# Nanobody substitutions against the response regulator DivK

Target, the bacterial polar-differentiation response regulator DivK: MAVKILIVEDNELNLDMLSRRLQRKGYEVSSAVDGEKGVIMARDEHPDLILMDLSLPVLDGYGATRQLKSDPKTQSIPIIALTAHAMVGDREKAVAAGCDEYEVKPIDLPRLLEKIERLVKKPAE

Starting binder, a nanobody (VHH) of 115 residues: QLQLVESGGGLVQAGGSMRLSCAASRNIDRFNMGWHRQAPGKQRELVAKIGLLGTYYADSVKGRFTISRDNTKNTVYLQMNSLKVEDTAVYYCAALELGRGNLYWGQGTQVTVSS

Predicted complex (target, then binder):
Amino acid sequence: MAVKILIVEDNELNLDMLSRRLQRKGYEVSSAVDGEKGVIMARDEHPDLILMDLSLPVLDGYGATRQLKSDPKTQSIPIIALTAHAMVGDREKAVAAGCDEYEVKPIDLPRLLEKIERLVKKPAE
Amino acid sequence: QLQLVESGGGLVQAGGSMRLSCAASRNIDRFNMGWHRQAPGKQRELVAKIGLLGTYYADSVKGRFTISRDNTKNTVYLQMNSLKVEDTAVYYCAALELGRGNLYWGQGTQVTVSS
Repeated sequence: MAVKILIVEDNELNLDMLSRRLQRKGYEVSSAVDGEKGVIMARDEHPDLILMDLSLPVLDGYGATRQLKSDPKTQSIPIIALTAHAMVGDREKAVAAGCDEYEVKPIDLPRLLEKIERLVKKPAE
Repeated sequence: QLQLVESGGGLVQAGGSMRLSCAASRNIDRFNMGWHRQAPGKQRELVAKIGLLGTYYADSVKGRFTISRDNTKNTVYLQMNSLKVEDTAVYYCAALELGRGNLYWGQGTQVTVSS
């Protein structure tokens, strides 16, 4: 079974480009354009990993992460934060919200893929 | 299966220090680890947690307690300084397996802070 990744990102061009690149690597990709839809989709689809843009409309990525990490049904889903800022305060906020990894935009795809692979353990047999 | 065994608890005077240990039966690299506590007549509460990105502390212990982990020893620690009588509780180690969602608890270790 393919590893399922949910991307929560409000910039549709960035979302499309990242989705296509992940799909070429064999991932199944779904997407949400705001934090509220991201939370709903994570609960409904049970992805293996979430890429969460922290700056989202409606419900921001910090709020979405806190909701997912407080729910027993979704709390174990690994979340990689995507952020435009590498400031110390941003990392601390991501940790407090419950993010498991952190990636600064613009996305370095090889580095992101390594983090994804570490967080999603492919079935052993 | 993951087994967690806490140690290091006991009786300590207010203002003192104590270090708790949580030994895991196997590799903990892919677990979010934490310490919780339950005082008499109270609900179990999160004290501290440690994941891949860093640590989190409850406000009541921030600045006094430090969580750390040694993955080569499969062990998590809680250094407790400037202990107060209200820190008296049974302390539990917890492990949440990322992706799989398995949640494991230790049996707890009693910490008693006397005035």

The site on DivK includes loop residues Q75, S76, C99 and D100, strand residues E101 and Y102, and helical residues R91, V95, R118 and L119. In the starting binder, CDR1 meets target D100, L119 and K121, CDR2 lies against the stretch from target R91 to Y102, and CDR3 reaches target Q75, S76 and D100. Both chains are numbered sequentially, without an antibody numbering scheme.

Every structure here is a prediction, and every binding outcome is inferred from those predictions rather than measured. Each trial makes one substitution in the parent, meaning the best binder up to that point.

1. With L98K, the binder is expected to bind far less tightly. In the parent, L98 in CDR3 rests against target D100, whereas the lysine variant cannot be placed reliably on the target. Lysine might seem a natural partner for aspartate, but the result suggests that the fit of the leucine matters more than a possible charge pair.

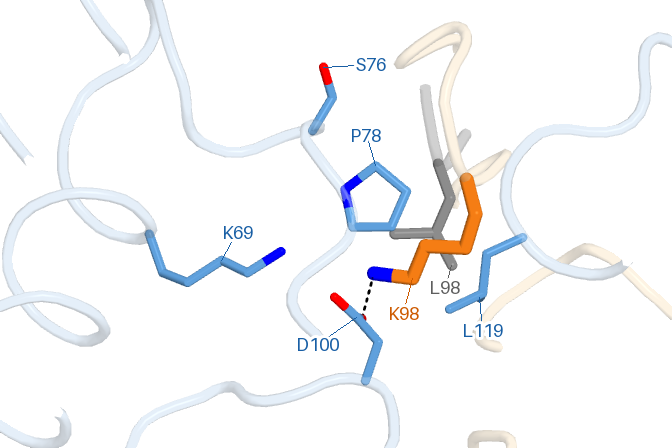
L98K beside target K69, S76, P78, D100 and L119, with the old side chain in gray, the new one in orange and target residues in blue. Throughout, dashed lines are the polar contacts of just the one model drawn; the text follows the consensus of the predictions, so the two can differ.

2. Following R30D, the binder is predicted to hold the target much less tightly. R30 in CDR1 hydrogen-bonds to the backbone of target L119 and lies against target K121. With aspartate, no dependable complex emerges. A short, negatively charged side chain probably suits this edge of the site poorly, despite the nearby lysine.

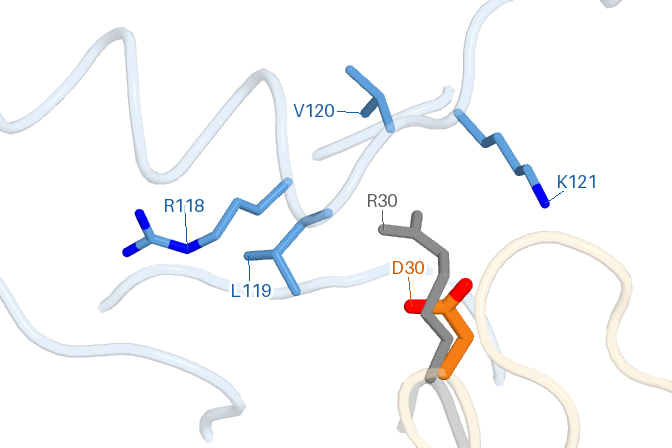
R30D, with the variant laid onto the parent's pose, near target R118, L119, V120 and K121.

3. In this binder, E97H reduces predicted binding. E97 in CDR3 only grazes target S76, and the histidine variant has an uncertain position on the target. So slight a contact does not explain the loss.

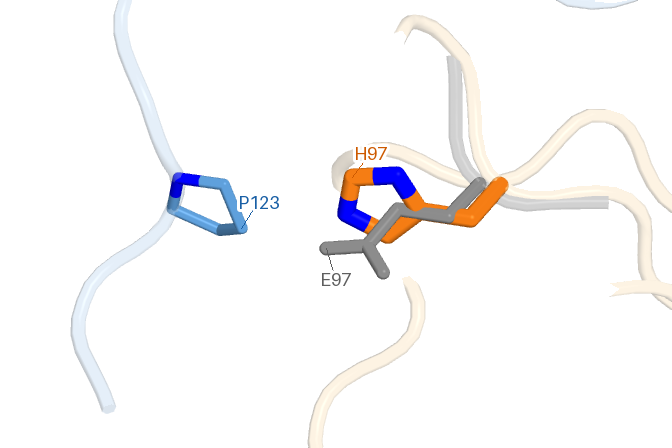
E97H shown with target P123.

4. The G99S variant, set against the parent, is modelled as a far weaker binder. G99 in CDR3 makes a backbone-to-backbone hydrogen bond with target S76, while the serine variant has no well-defined binding mode. That bond may need a close approach or a backbone conformation that glycine permits and a side chain hinders.

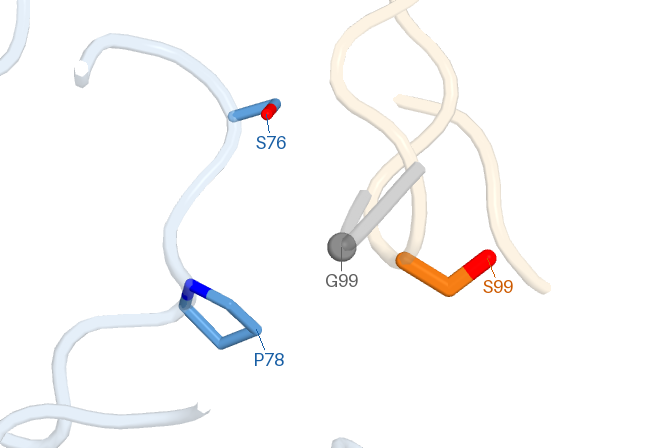
G99S, with the variant laid onto the parent's pose, near target S76 and P78.

5. Swapping in L96S is predicted to leave a much weaker binder. L96 in CDR3 sits against target Q75 and S76, and with serine the complex is no longer modelled reliably. The small polar side chain presumably cannot replace the surface that leucine lays over this target loop.

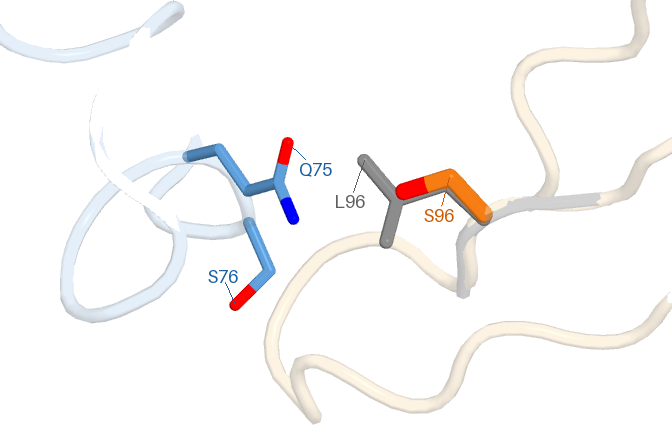
L96S, with the variant laid onto the parent's pose, near target Q75 and S76.

6. With R100K, the binder is expected to bind less tightly. R100 in CDR3 carries a positive charge close to that of target K121, and the lysine variant cannot be positioned with any certainty. Lysine keeps the charge, so it offers no obvious relief from repulsion, but the contacts do not show why it fares worse.

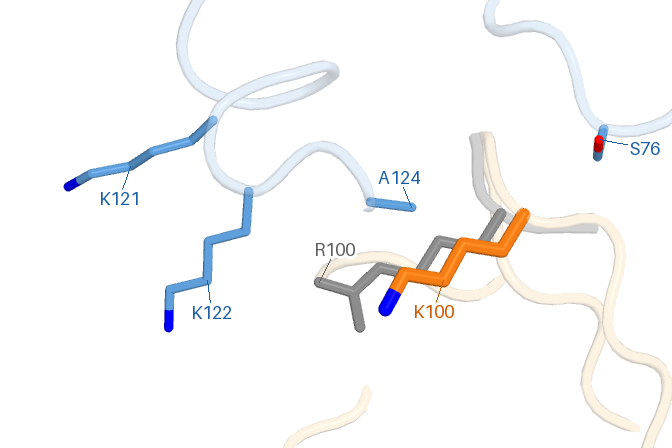
R100K shown with target S76, K121, K122 and A124.

7. Following R30N, the binder is predicted to hold the target less tightly. Asparagine replaces the arginine that reaches target L119 and K121, and no reliable arrangement of the complex results. It resembles aspartate in size but is neutral, so negative charge alone is unlikely to explain both losses at this position.

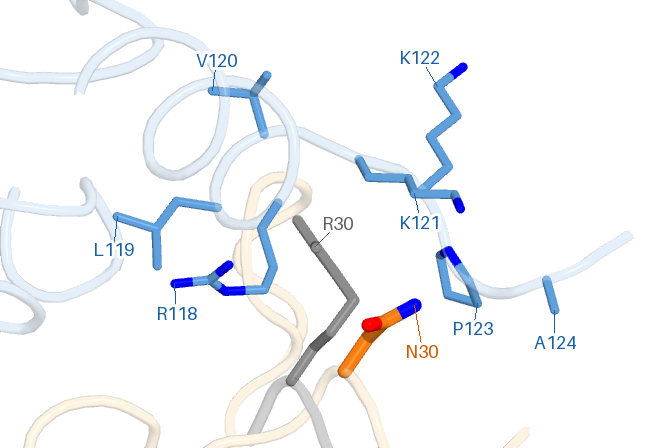
R30N shown with the target stretch from R118 to A124.

8. In this binder, R30I boosts predicted binding. The hydrogen bond to the backbone of target L119 disappears, and I30 makes only light contact with target R118 and K121, so that bond appears dispensable. A nonpolar side chain may avoid placing positive charge beside these basic residues while suiting their aliphatic stems better than aspartate or asparagine does. R30I is carried forward as the first change to the parent.

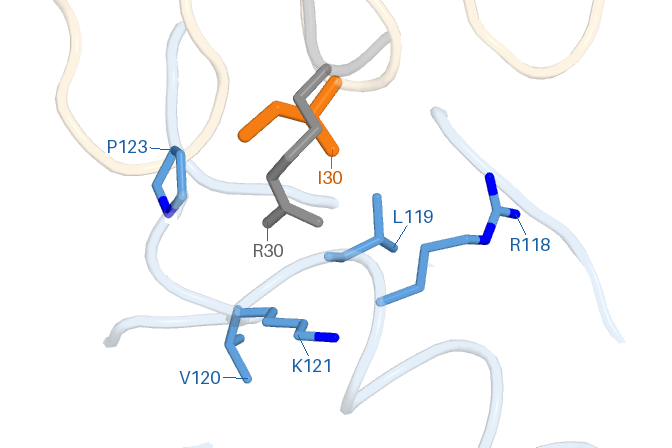
R30I shown with target R118, L119, V120, K121 and P123.

9. The L98F variant, set against the new parent, is computed to be a far weaker binder. L98 now lies against both S76 and D100 of the target, whereas phenylalanine yields no trustworthy placement. Taken with L98K, this suggests that the position needs the size and shape of leucine as well as its nonpolar character.

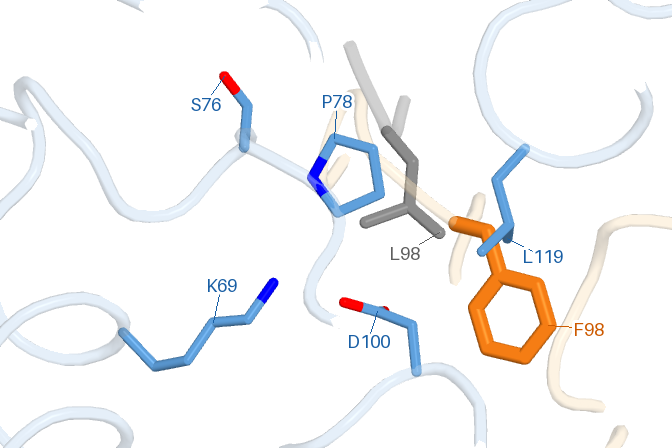
L98F shown with target K69, S76, P78, D100 and L119.

10. Swapping in L53I is predicted to give a stronger binder. L53 in CDR2 contacts target R91, V95, C99, E101 and Y102, and its backbone hydrogen-bonds to that same arginine. I53 keeps the hydrogen bond and settles against target V95, D100 and E101. Branching closer to the backbone may fit this surface better, although the contacts alone do not establish that. L53I joins the parent.

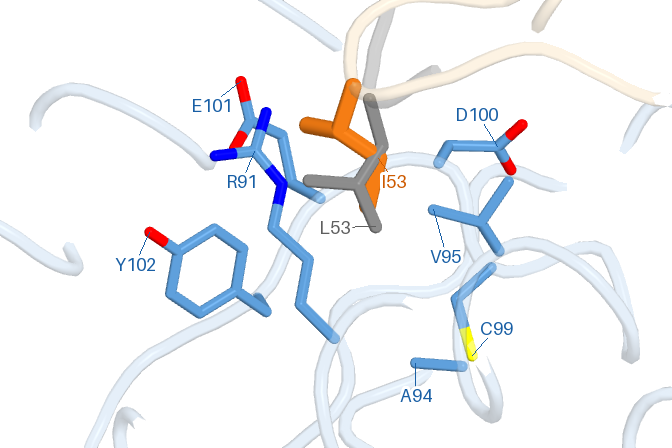
L53I shown with target R91, V95, C99, D100, E101 and Y102.

11. With L52F, the binder is expected to bind far less tightly. L52 in CDR2 brushes target D100, E101, R118 and L119. F52 presses more firmly on target L119, and the backbone of binder G101 gains a hydrogen bond to target S76. These apparent gains do not account for the outcome. The ring may simply be too bulky for the space beside the acidic pair.

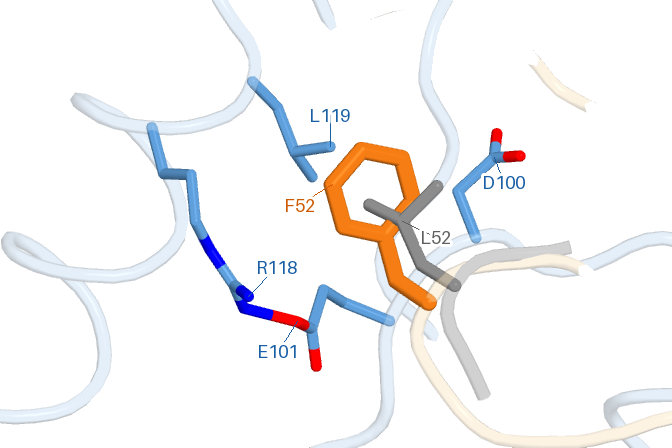
L52F shown with target D100, E101, R118 and L119.

12. Following T55A, the binder is predicted to hold the target more tightly. This CDR2 position only skims target V95 before and after the substitution, but its neighbour, binder Y56, now rests on target A96. The benefit may be indirect, with the smaller side chain letting the loop settle against the helix. T55A is carried forward.

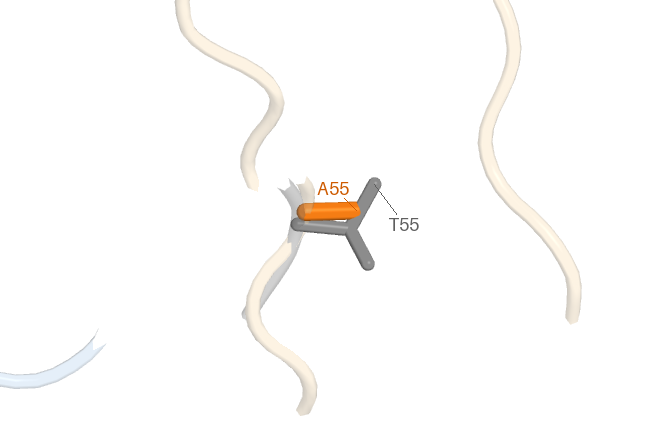
T55A, with no target residue close enough to be drawn.

13. In this binder, R100Q leaves predicted binding about the same. In the current parent, R100 has only glancing contact with target S76 and P123, and Q100 retains the one with the serine. A positive charge therefore seems unnecessary here, at least in this background. The parent keeps R100.

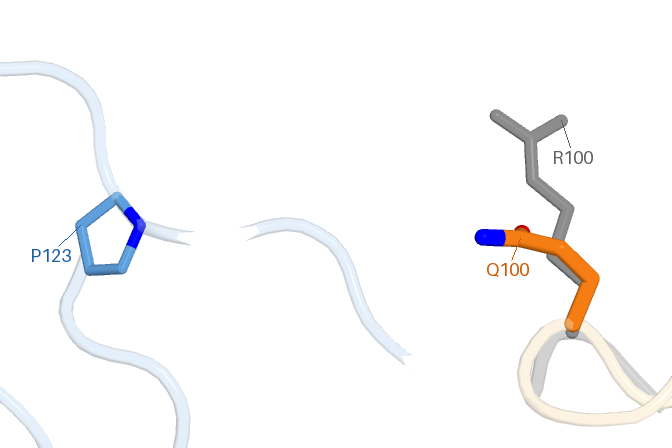
R100Q shown with target P123.

14. The Y56V variant, set against the parent, is modelled as a stronger binder. Y56 in CDR2 leans on target A96, whereas V56 sits against target V95, which binder I53 also contacts. A compact aliphatic side chain plausibly completes a small hydrophobic cluster around that target valine. Y56V enters the parent.

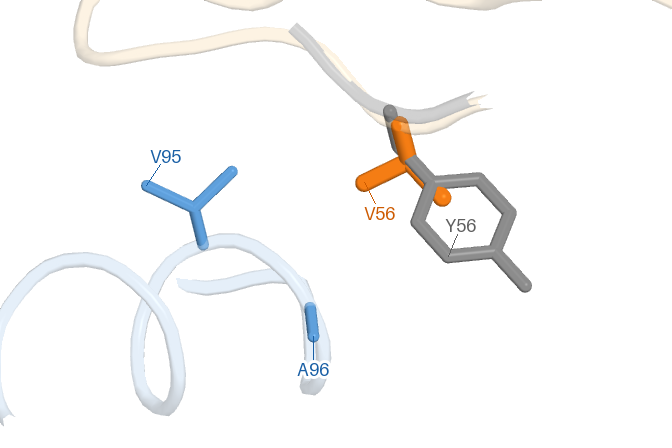
Y56V shown with target V95 and A96.

15. Swapping in A55N is expected to leave a much weaker binder. A55 lightly touches target V95, while N55 makes no consistent target contact and the binder shifts on the target. Since alanine also outperforms threonine, the position appears to favor a very small, nonpolar side chain over larger polar ones.

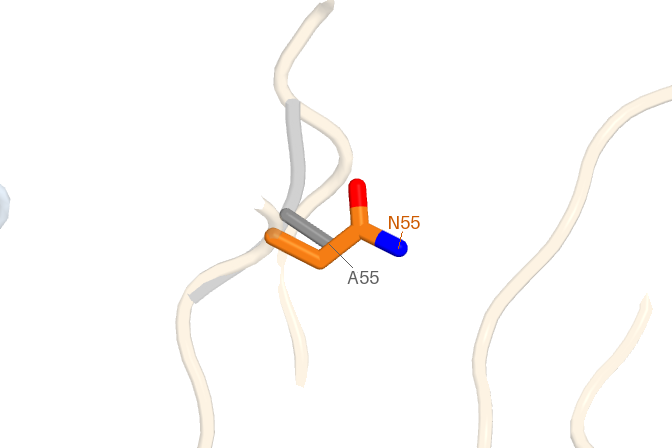
A55N, with the parent laid onto the new pose and no target residue close enough to be drawn.

16. With R100E, the binder is expected to bind far less tightly. R100 now grazes target S76 and E125, and the glutamate variant finds no convincing position on the target. Repulsion from target E125 is one possible cause, consistent with neutral glutamine being tolerated. Charge cannot be the whole explanation at this position, because lysine also fares worse than arginine in an earlier parent.

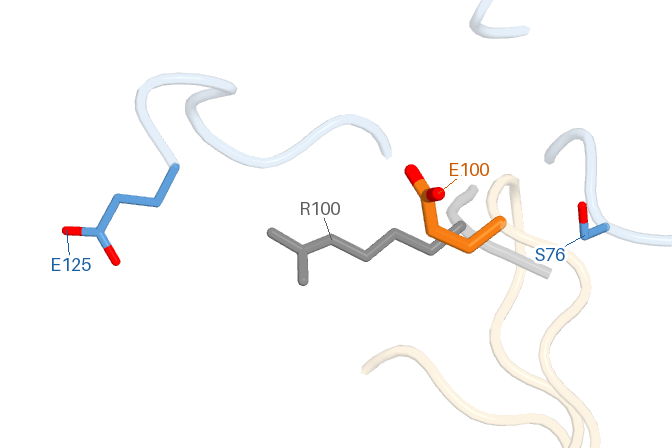
R100E, with the variant laid onto the parent's pose, near target S76 and E125.

17. Following L52Y, the binder is predicted to hold the target much less tightly. L52 makes faint contact with target D100, E101 and L119, and with tyrosine the binding mode becomes uncertain. Both aromatic replacements bring large losses, which supports the inference that a ring fits poorly here.

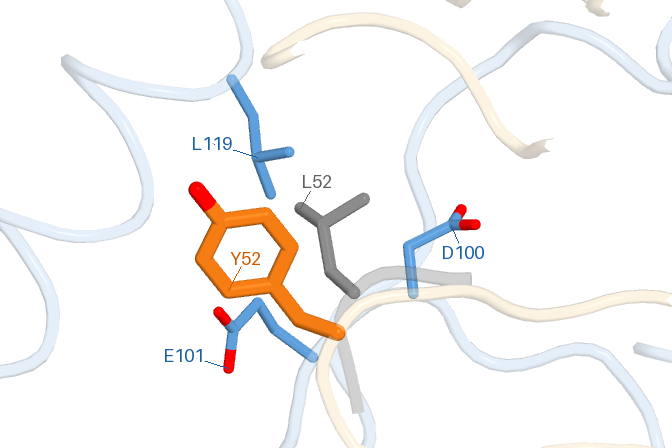
L52Y, with the variant laid onto the parent's pose, near target D100, E101 and L119.

The best design overall carries R30I, L53I, T55A and Y56V. It is predicted to bind far more tightly than the starting binder, and its interface is modelled with confidence.

Final binder: QLQLVESGGGLVQAGGSMRLSCAASRNIDIFNMGWHRQAPGKQRELVAKIGLIGAVYADSVKGRFTISRDNTKNTVYLQMNSLKVEDTAVYYCAALELGRGNLYWGQGTQVTVSS

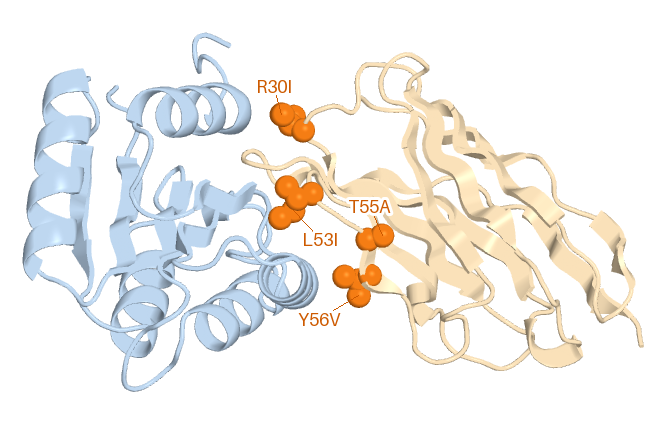
The whole final complex, with the target in pale blue, the binder in pale orange and the side chains that differ from the start as orange spheres.

Against DivK, the predictions favor a binder that combines compact aliphatic side chains with hydrogen bonds made largely through its backbone. In CDR2, I53 and V56 cover target V95, and I53 also contacts target D100 and E101 while its backbone bonds to target R91. In CDR3, leucines at 96 and 98 lie against target Q75 and D100 respectively, and the backbone of G99 bonds to target S76. N32 in CDR1 hydrogen-bonds to target D100, though no trial tests a replacement.

At the margins of the interface, the predictions favor isoleucine at binder position 30, leucine at 52, alanine at 55, glutamate over histidine at 97, and arginine or glutamine at 100. They disfavor short polar or acidic residues at 30, aromatic rings at 52 and 98, larger polar residues at 55, serine at 96 or 99, lysine at 98 or 100, and glutamate at 100. Across the site, they tend to favor a side chain of the fitting size and shape over one that merely adds bulk or offers an opposite charge.